# Designing an antibody Fv against a helix-turn-helix protein

The target, a helix-turn-helix domain-containing protein from Comamonadaceae: MSNRPLSEHHFALALKQARALSGHSQEDFDVCSSRTYISALERGLKIPTLSKVDQLAEVMGVHPLVILAMAYAKEPTPHSVQDALHHAAEQAWSLMNRSMDASGER

The starting Fv: VH: QVQLQQPGAELVKPGTSMKLSCKASGYTSKYGPMHWVKQRPGQGLEWIGMILPYYGNAKYNENFKSKATLTVDKSSSTAYMQFSSLTSEDSAVYYCVRRGLSYSSPFEIRDYWGQGTTLTVSS VL: DIVLTQSPASLAVSLGQRATISCRASESLNDDLVQLLHWYQQKPGQPPKLLIFRASSLASGIPVRFSGSGSRTDFTLTINPVEADDVATYYCHQNFKSPRTFGSGTKLEIK

Predicted structure:
């Protein structure tokens, strides 16, 4: 099931940056994840499940999309994060509307 | 707009068990852990532990592991700290605390503190 | 556990003067150039209130006369100028390592 998505993401950097900016140590996550595991995530040695992303976000008091938007942003900047979220929203809405329109005329 | 509501005072006898409550309002259930802090006069502030309100995971300061149990009732947005076998050394003010980014100002870190419950354990 | 040693234990300062409060940690609180040391103010009968986070960042609604500095093991809270409203006890707090710990407190009074 493992594959490489066509888009790049920087989950390791995103997690490290979100954690530091929200004022958390790696040990603050030990309620749900070992310090060793958090270190491995921040070094890019492991990729978390969505459930784990939810738990990490809860520790930091942010929505999980915050971490994911930072991970898929082209650059580690607020402008780049805003662009990524805007792009994703447009594509998601287009897909959902296309699905609703797929009943077709014939 | 997060508010944490705690009872102002509780008077209990030694050897009993009891549960302190902390009701949260003005936030979504997924934002921020709930911490508990003890303050005795002259002893300063001690961190008791934390709980993740949505997932229920809890972590304790080793000094409080046998004394306190943290739980959350998600349906009422209420966190609880239950004491086992109270002694006079448990007399203190107990605060519940949440830290998270401000919902109305997305890059501000904020602490939201309850007003504290003054627990008196007296025979 | 990381011990936070505050000095002085109490401090009397004239209105309009500078107050300086020190916090020394038993281990470095530096996490990739972010200092996981925070300052709280507590007035009698009230819960603590966050003043400074990550050593030097001013919390929302806190006057600019409060400032924080320092790194690794040595941190300073500065109040300049001191006003009557600043009578309180000040605590440093670390979340670098579990368990989270607080300094013993510094009581500020106006002389």
């Amino acid at each position: 099931m493992s594959n490489r998505p066509l888009s790049e993401h920087h989950f390791a950097l995103a997690l490290k940056q979100a954690r530091a900016l929200s004022g958390h140590s790696q040990e603050d996550f030990d309620v749900c994840s070992s310090r060793t595991y958090i270190s491995a995530l921040e070094r890019g040695l492991k990729i978390p499940t969505l459930s784990k992303v939810d738990q990490l976000a809860e520790v930091m008091g942010v929505h999980p999309l915050v971490i994911l938007a930072m991970a898929y942003a082209k650059e580690p900047t607020p402008h780049s994060v805003q662009d990524a979220l805007h792009h994703a929203a447009e594509q998601a809405w287009s897909l959902m509307n296309r699905s609703m329109d797929a009943s077709g005329e014939r | 707009q997060v508010q944490l509501q705690q009872p102002g005072a509780e008077l209990v006898k030694p050897g009993t068990s009891m549960k302190l409550s902390c009701k949260a309002s003005g936030y979504t259930s997924k934002y921020g852990p709930m911490h508990w802090v003890k303050q005795r006069p002259g002893q300063g502030l001690e961190w008791i532990g934390m709980i993740l309100p949505y997932y229920g995971n809890a972590k304790y300061n080793e000094n409080f592991k046998s004394k306190a149990t943290l739980t959350v009732d998600k349906s009422s947005s209420t966190a609880y700290m239950q004491f086992s076998s109270l002694t006079s050394e448990d007399s203190a003010v107990y605060y519940c605390v949440r830290r998270g980014l401000s919902y109305s100002s997305p890059f501000e870190i904020r602490d939201y503190w309850g007003q504290g419950t003054t627990l008196t354990v007296s025979s | 556990d990381i011990v936070l040693t505050q000095s002085p234990a109490s401090l009397a300062v004239s209105l309009g003067q500078r107050a300086t409060i020190s916090c020394r940690a038993s281990e470095s609180l530096n996490d990739d150039l972010v200092q996981l040391l925070h300052w709280y103010q507590q007035k009698p009968g009230q819960p603590p209130k966050l003043l400074i986070f990550r050593a030097s960042s001013l919390a929302s609604g806190i006057p600019v006369r409060f400032s924080g500095s320092g790194s690794r093991t040595d941190f300073t809270l500065t109040i300049n100028p001191v006003e009557a409203d600043d009578v309180a006890t000040y605590y440093c707090h670390q979340n670098f390592k579990s368990p989270r710990t607080f300094g013993s407190g510094t009581k500020l009074e106006i002389k």

The site spans two largely helical stretches of the target. The light chain mainly faces Lys16 to Asp28, including the Gly23–Ser25 loop. The heavy chain covers Val31, Cys32 and the region from Asp54 to His63.

Binder residues carry H: (heavy) or L: (light), target residues have no prefix, and numbering is sequential along each chain. All structures and binding effects here are computed estimates, not measurements. The starting Fv is our first lead.

## 1. H:Lys30Leu

H:Lys30 forms a salt bridge with Asp54. If our budget covers only variants that improve binding, does H:Lys30Leu qualify?

Prediction: It doesn't; binding is flat. The bridge disappears, as does the contact of H:Tyr31 with Val62, so neither seems essential.

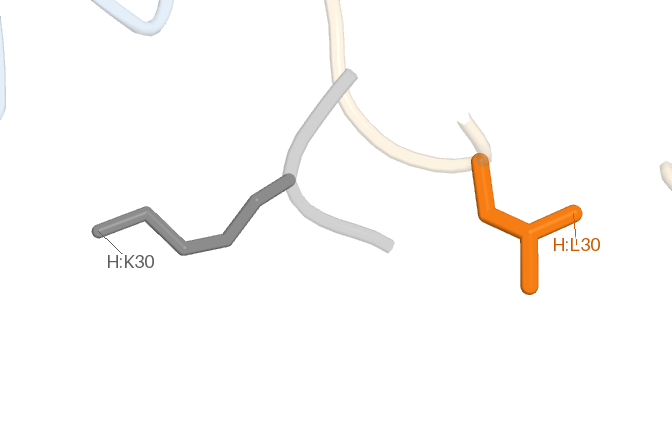
H:Lys30Leu, with the old side chain (gray) overlaid on the new (orange) and no target residue (blue elsewhere) near enough to draw. Each close-up shows one of several predicted models, with close polar atoms joined by dashes; a bond that most other predictions lack is treated as absent in the text.

## 2. H:Tyr31Asn

H:Tyr31 rests against Val62 and His63. Is H:Tyr31Asn likely to gain or lose affinity?

Prediction: Likely neither; affinity probably holds. Asparagine only grazes Gly61, suggesting that the ring contributes little.

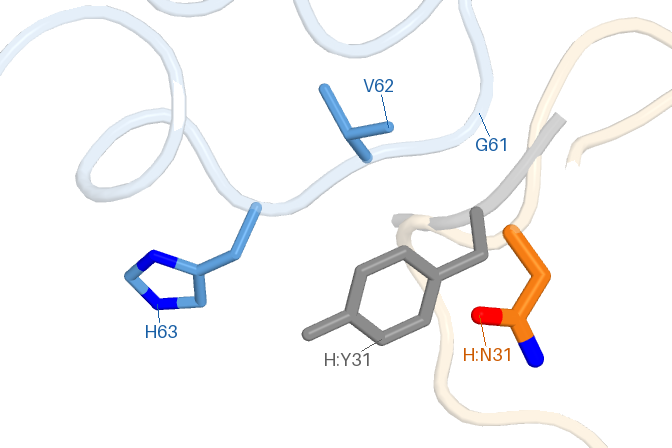
H:Tyr31Asn with Gly61, Val62 and His63.

## 3. H:Tyr54Arg/L:Asn95Asp

The H:Tyr54 backbone hydrogen-bonds to Glu58, while L:Asn95 bonds to Gly23, Ser25 and Asp28. Would this variant bind more weakly than the current lead, or more strongly?

Prediction: More weakly, most likely. Arginine keeps the backbone bond, but aspartate loses all three bonds, and several packing contacts elsewhere vanish. An acid that cannot donate side-chain hydrogen bonds, placed beside Asp28, is the likelier cause, though neither change is tested alone.

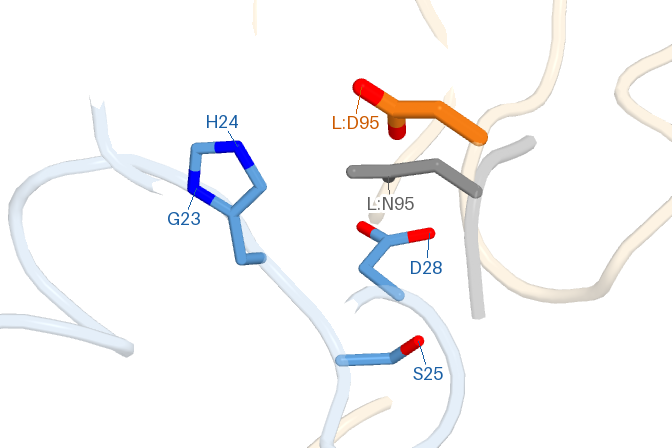
L:Asn95Asp with Gly23, His24, Ser25 and Asp28.

## 4. H:Lys30Thr/H:Tyr54His

H:Lys30 pairs with Asp54, and H:Tyr54 holds Glu58 through its backbone. Does replacing both earn a place in our budget?

Prediction: It doesn't; binding stays level. The salt bridge goes, while histidine keeps the backbone bond and leans on Glu58. That bond apparently does not need tyrosine.

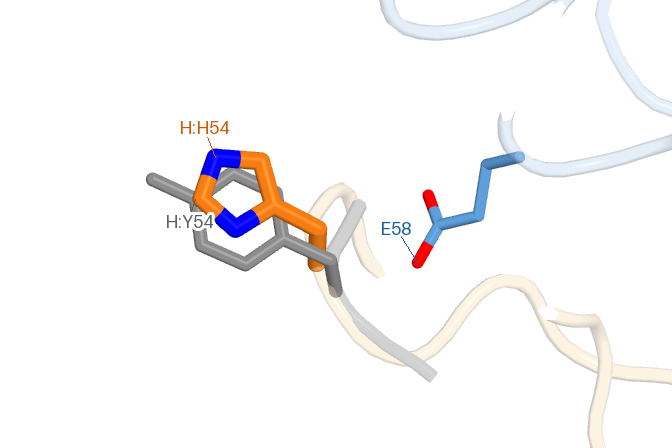
H:Tyr54His with Glu58.

## 5. H:Leu52Phe

H:Leu52 nestles among Val31, Cys32, Glu58 and Val59. Should we expect H:Leu52Phe to gain or lose affinity?

Prediction: Likely to lose a great deal. Contact with Cys32 and the hydrogen bond from H:Tyr55 to Asp54 disappear. New contacts of H:Gly32 with Glu58 and L:Leu33 with Ala20 do not compensate. A rigid ring may fit this patch poorly.

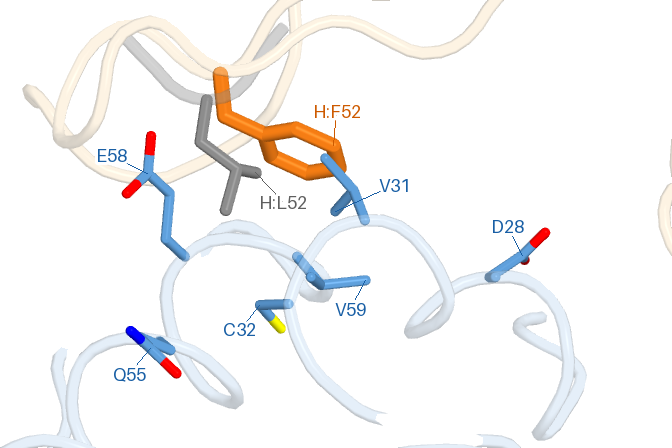
H:Leu52Phe with Val31, Cys32, Glu58, Val59 and their neighbours.

## 6. H:Thr28Asp

H:Thr28, in CDR-H1, has no lasting contact with the target. Would H:Thr28Asp bind more weakly or more strongly?

Prediction: Probably neither; roughly equal. Aspartate finds no partner either, which presumably explains the indifference.

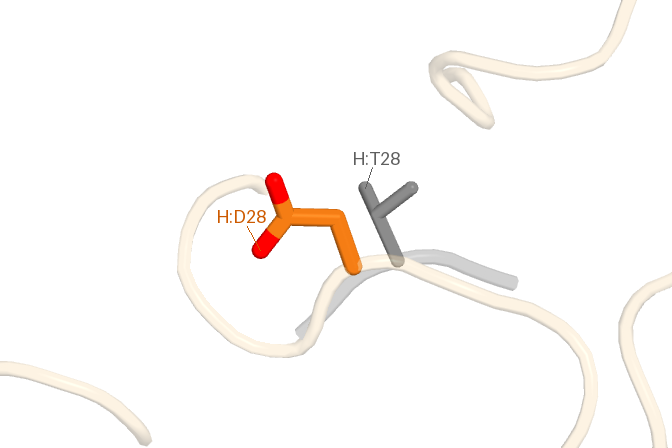
H:Thr28Asp, with no target residue near enough to draw.

## 7. H:Pro53Thr

H:Pro53, in CDR-H2, lies against Glu58. With funds only for improved binding, does H:Pro53Thr qualify?

Prediction: It qualifies; binding goes up, and this becomes the current lead. Threonine hydrogen-bonds to Glu58 through both backbone and side chain. Proline has neither an amide hydrogen nor a hydroxyl, so the gain plausibly comes from offering these donors to the acid.

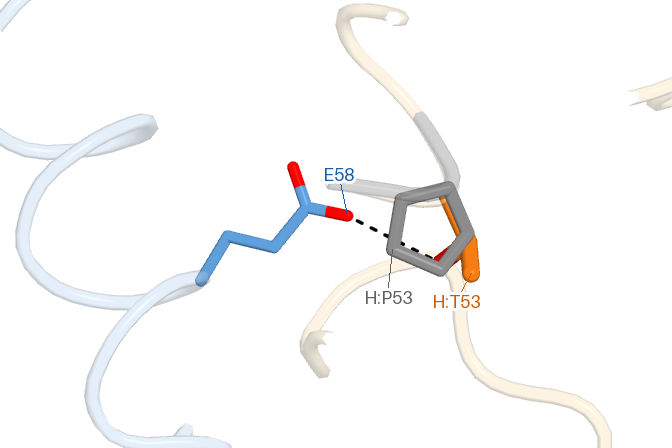
H:Pro53Thr with Glu58.

## 8. H:Leu52Met/L:Val34Ala

H:Leu52 now touches Val31, Glu58 and Val59, and L:Val34 touches Ala20. Is this variant likely to gain or lose affinity?

Prediction: Likely to gain, and both changes join the current lead. Methionine additionally reaches Cys32 and Gln55. Alanine keeps Ala20, and neighbouring L:Leu33 settles onto Lys16, Gln17 and Ala20, although H:Tyr55 loses its hydrogen bond to Asp54. Flexible methionine may fit better, or smaller alanine may let CDR-L1 approach; we cannot separate the two.

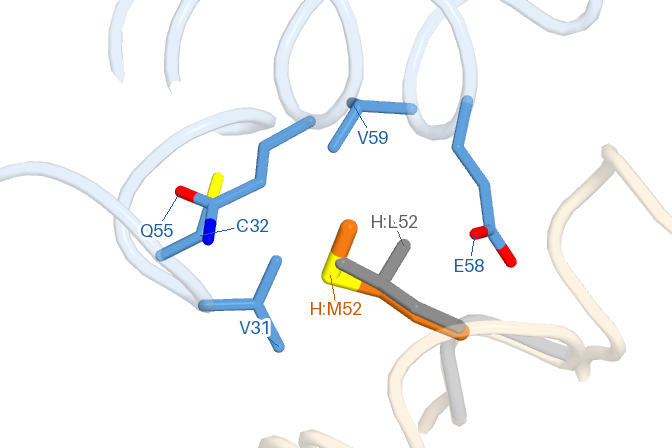
H:Leu52Met with Val31, Cys32, Gln55, Glu58 and Val59.

## 9. L:Leu36Asn

L:Leu36 covers Gly23 and Ser25 in the target's loop. Would L:Leu36Asn weaken or strengthen binding?

Prediction: Weaken it greatly, most likely. Asparagine only brushes Ser25, and contacts shift elsewhere: L:Arg54 gains Ala20, while H:Met52 loses Val59. The loop seems to need a substantial nonpolar cover.

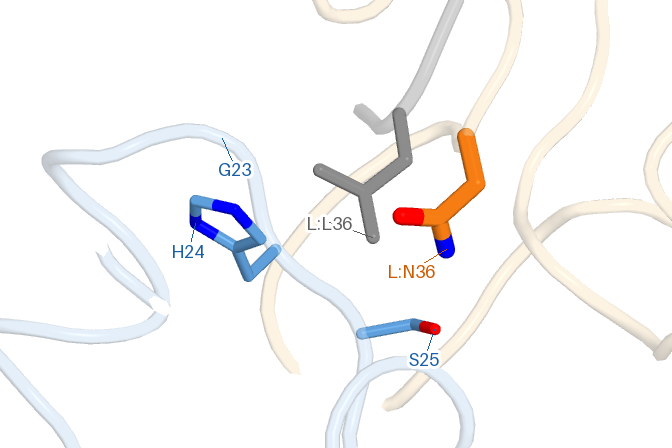
L:Leu36Asn with Gly23, His24 and Ser25.

## 10. H:Leu101Ser

H:Leu101, in CDR-H3, sits against Val62. Does H:Leu101Ser merit our budget?

Prediction: It doesn't; binding goes down. Serine merely skims Gly61 and is probably too short to cover Val62. A new bond from H:Arg99 to the Ser22 backbone does not make up the loss.

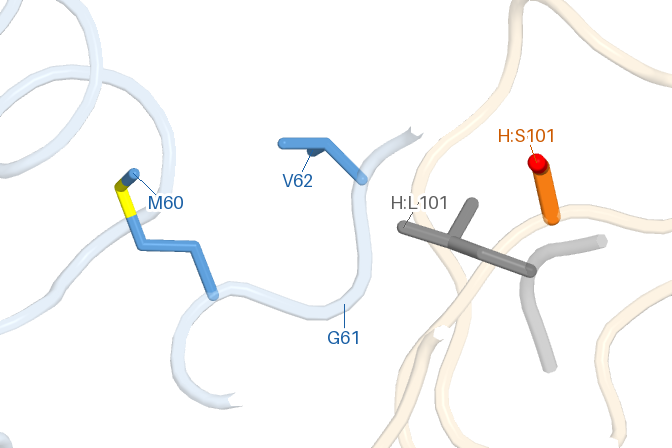
H:Leu101Ser with Met60, Gly61 and Val62.

## 11. L:Leu36Phe

The current lead still has L:Leu36 over Gly23 and Ser25. Is L:Leu36Phe likely to gain or lose affinity?

Prediction: Likely neither; affinity probably holds. The ring covers both residues and adds His24, while a few contacts elsewhere lapse. Another large nonpolar side chain apparently does the same job.

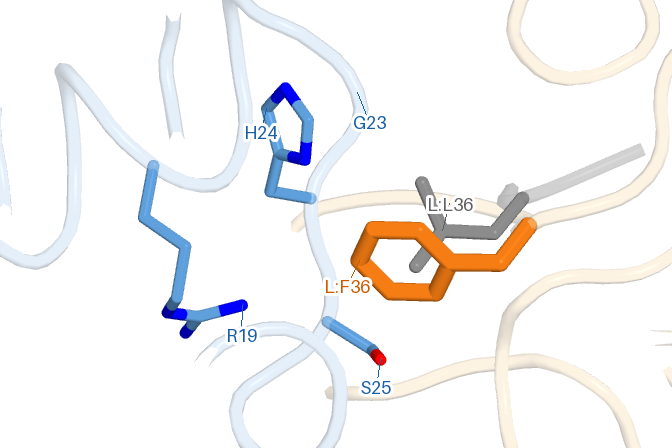
L:Leu36Phe with Arg19, Gly23, His24 and Ser25.

## 12. H:Tyr31Glu/H:Pro33Ile

H:Tyr31 now only grazes Glu58, while H:Pro33 rests on Val59. Would this variant be a weaker or stronger binder than the current lead?

Prediction: Much weaker, most likely. The replacements keep similar contacts, but H:Met52 loses Val59, H:Thr53 its side-chain bond to Glu58, and H:Lys59 its bond to Glu27. Removing proline may reshape the loop, or glutamate may repel Glu58; either could be responsible.

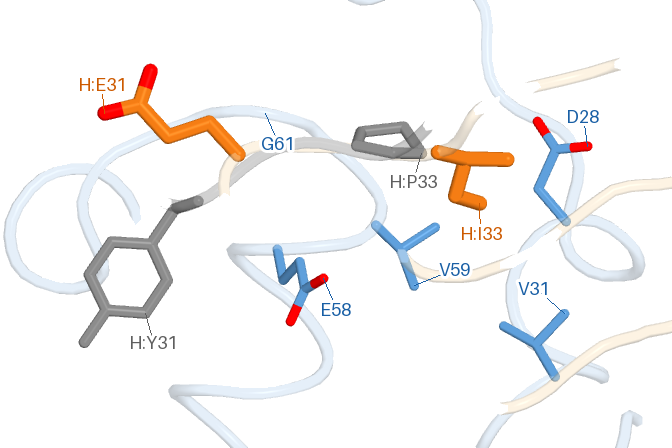
H:Tyr31Glu/H:Pro33Ile with Asp28, Val31, Glu58, Val59 and Gly61.

## 13. H:Tyr54Gly

H:Tyr54 makes its backbone bond to Glu58. Does H:Tyr54Gly qualify as an improvement worth funding?

Prediction: It doesn't; binding is flat. The bond survives with no side chain at all, so the backbone appears to do the work.

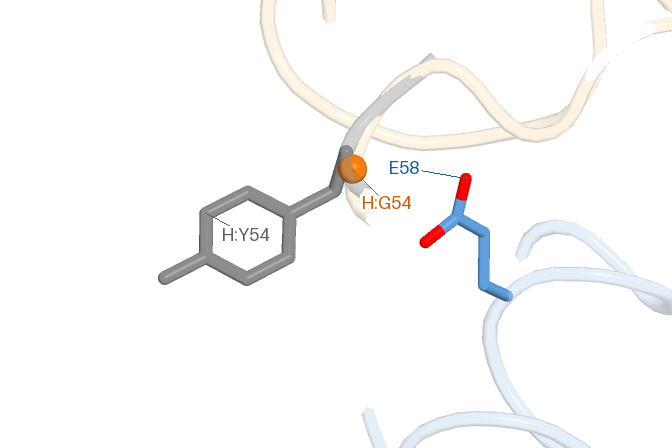
H:Tyr54Gly with Glu58.

## 14. H:Lys30Thr

In the current lead, H:Lys30 only brushes Glu58. Should H:Lys30Thr gain or lose affinity?

Prediction: Likely neither. Threonine makes no stable contact, consistent with a peripheral position. Elsewhere, H:Arg99 gains a bond to Ser22 and L:Ala34 leaves Ala20.

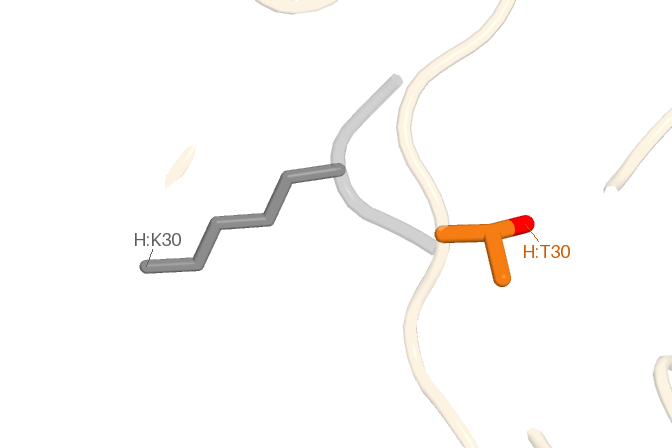
H:Lys30Thr, with the old binder overlaid on the new pose and no target residue near enough to draw.

## 15. H:Leu101His/L:Lys97Arg

H:Leu101 contacts Val62, and L:Lys97 scarcely reaches Glu27. Would this variant bind more weakly or more strongly?

Prediction: Probably neither; roughly equal. Histidine keeps Val62, suggesting that reach matters more there than strict hydrophobicity. Arginine forms a salt bridge with Glu27 but approaches the target's Arg35, which may cancel the benefit.

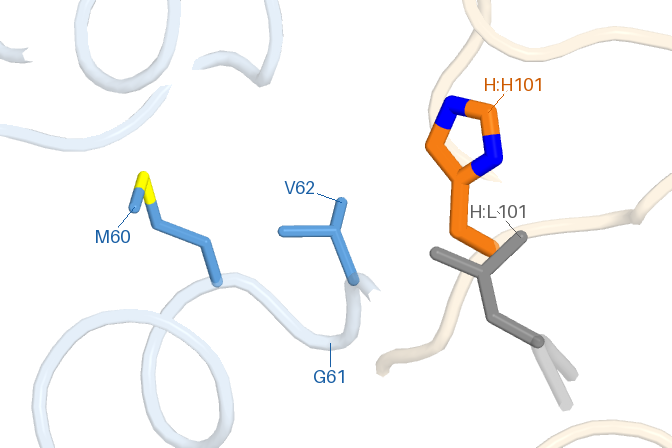
H:Leu101His with Met60, Gly61 and Val62.

## 16. H:Tyr54Asp/L:Ser98Asp

H:Tyr54 and L:Ser98 bond through their backbones to Glu58 and Glu27, respectively. Does this variant earn a share of the budget?

Prediction: It doesn't; binding stays level. Both bonds persist, and each aspartate presses against its partner. This may offset the nearby like charges and the packing lost at Asp54 and Asp30 of the target.

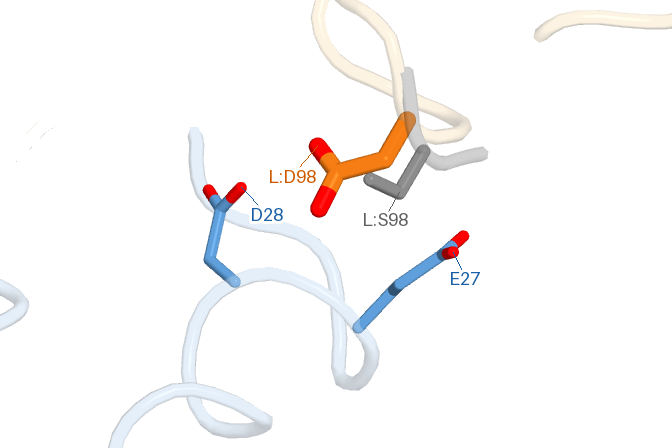
L:Ser98Asp with Glu27 and Asp28.

## 17. H:Tyr55Phe/L:Arg54Trp

H:Tyr55 lies on Asp54 and Gln55. L:Arg54 touches Leu21 and Gly23 and hydrogen-bonds to the Leu21 backbone. Is this variant likely to gain or lose affinity?

Prediction: Likely to lose. Phenylalanine preserves its packing. Tryptophan adds Ser22 but drops the hydrogen bond, and CDR-L1 loses contacts with Lys16, Gln17 and Ala20. This points toward the light-chain change without isolating it.

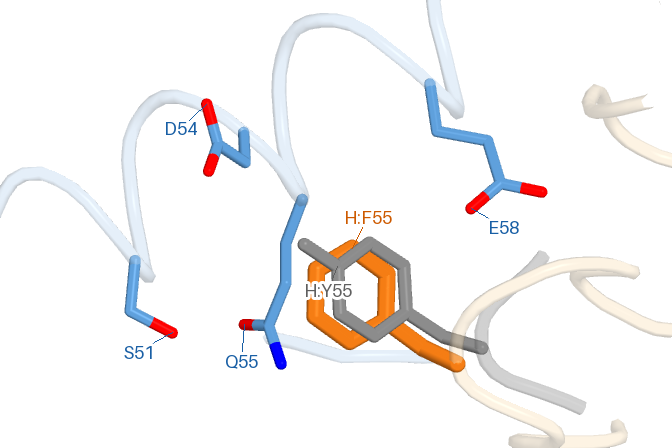
H:Tyr55Phe with Ser51, Asp54, Gln55 and Glu58.

## What this target wants

The best design carries H:Leu52Met/H:Pro53Thr/L:Val34Ala and is predicted to bind far better than the start, with a confidently modelled interface.

Its sequence: VH: QVQLQQPGAELVKPGTSMKLSCKASGYTSKYGPMHWVKQRPGQGLEWIGMIMTYYGNAKYNENFKSKATLTVDKSSSTAYMQFSSLTSEDSAVYYCVRRGLSYSSPFEIRDYWGQGTTLTVSS VL: DIVLTQSPASLAVSLGQRATISCRASESLNDDLAQLLHWYQQKPGQPPKLLIFRASSLASGIPVRFSGSGSRTDFTLTINPVEADDVATYYCHQNFKSPRTFGSGTKLEIK

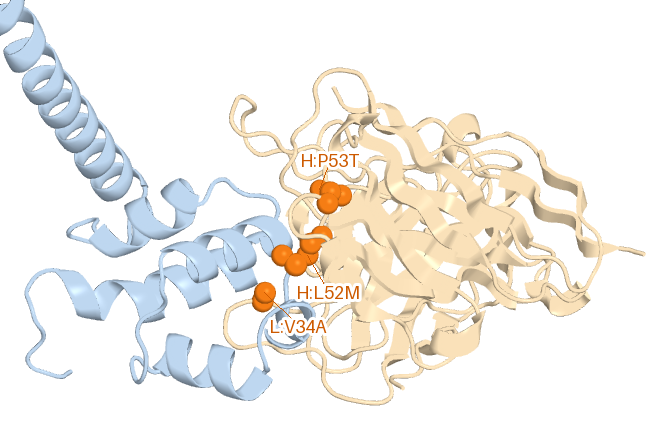
The final complex, with the target pale blue, the binder pale orange and the changed side chains as orange spheres.

On the heavy chain, the predictions favor hydrogen-bond donors for Glu58, especially H:Thr53, the only improvement made by a single change. They also favor a flexible nonpolar residue at H:52, between Val31 and Val59, and enough reach at H:101 to meet Val62. H:Met52 is supported only together with the small L:Ala34.

On the light chain, they favor leucine or phenylalanine at L:36, over the Gly23–Ser25 loop. Paired changes suggest, less firmly, keeping the donors L:Asn95 and L:Arg54, along with H:Pro33 on the heavy chain. Salt bridges from L:Asp31 to Arg19, L:Asp32 to Lys16, L:Arg100 to Asp28 and H:Lys59 to Asp30 also line the modelled interface, but remain untested.

H:28, H:30 and H:54 appear tolerant, with little to gain. The predictions argue against a rigid ring at H:52, small polar residues at L:36 or H:101, and probably an acid at L:95.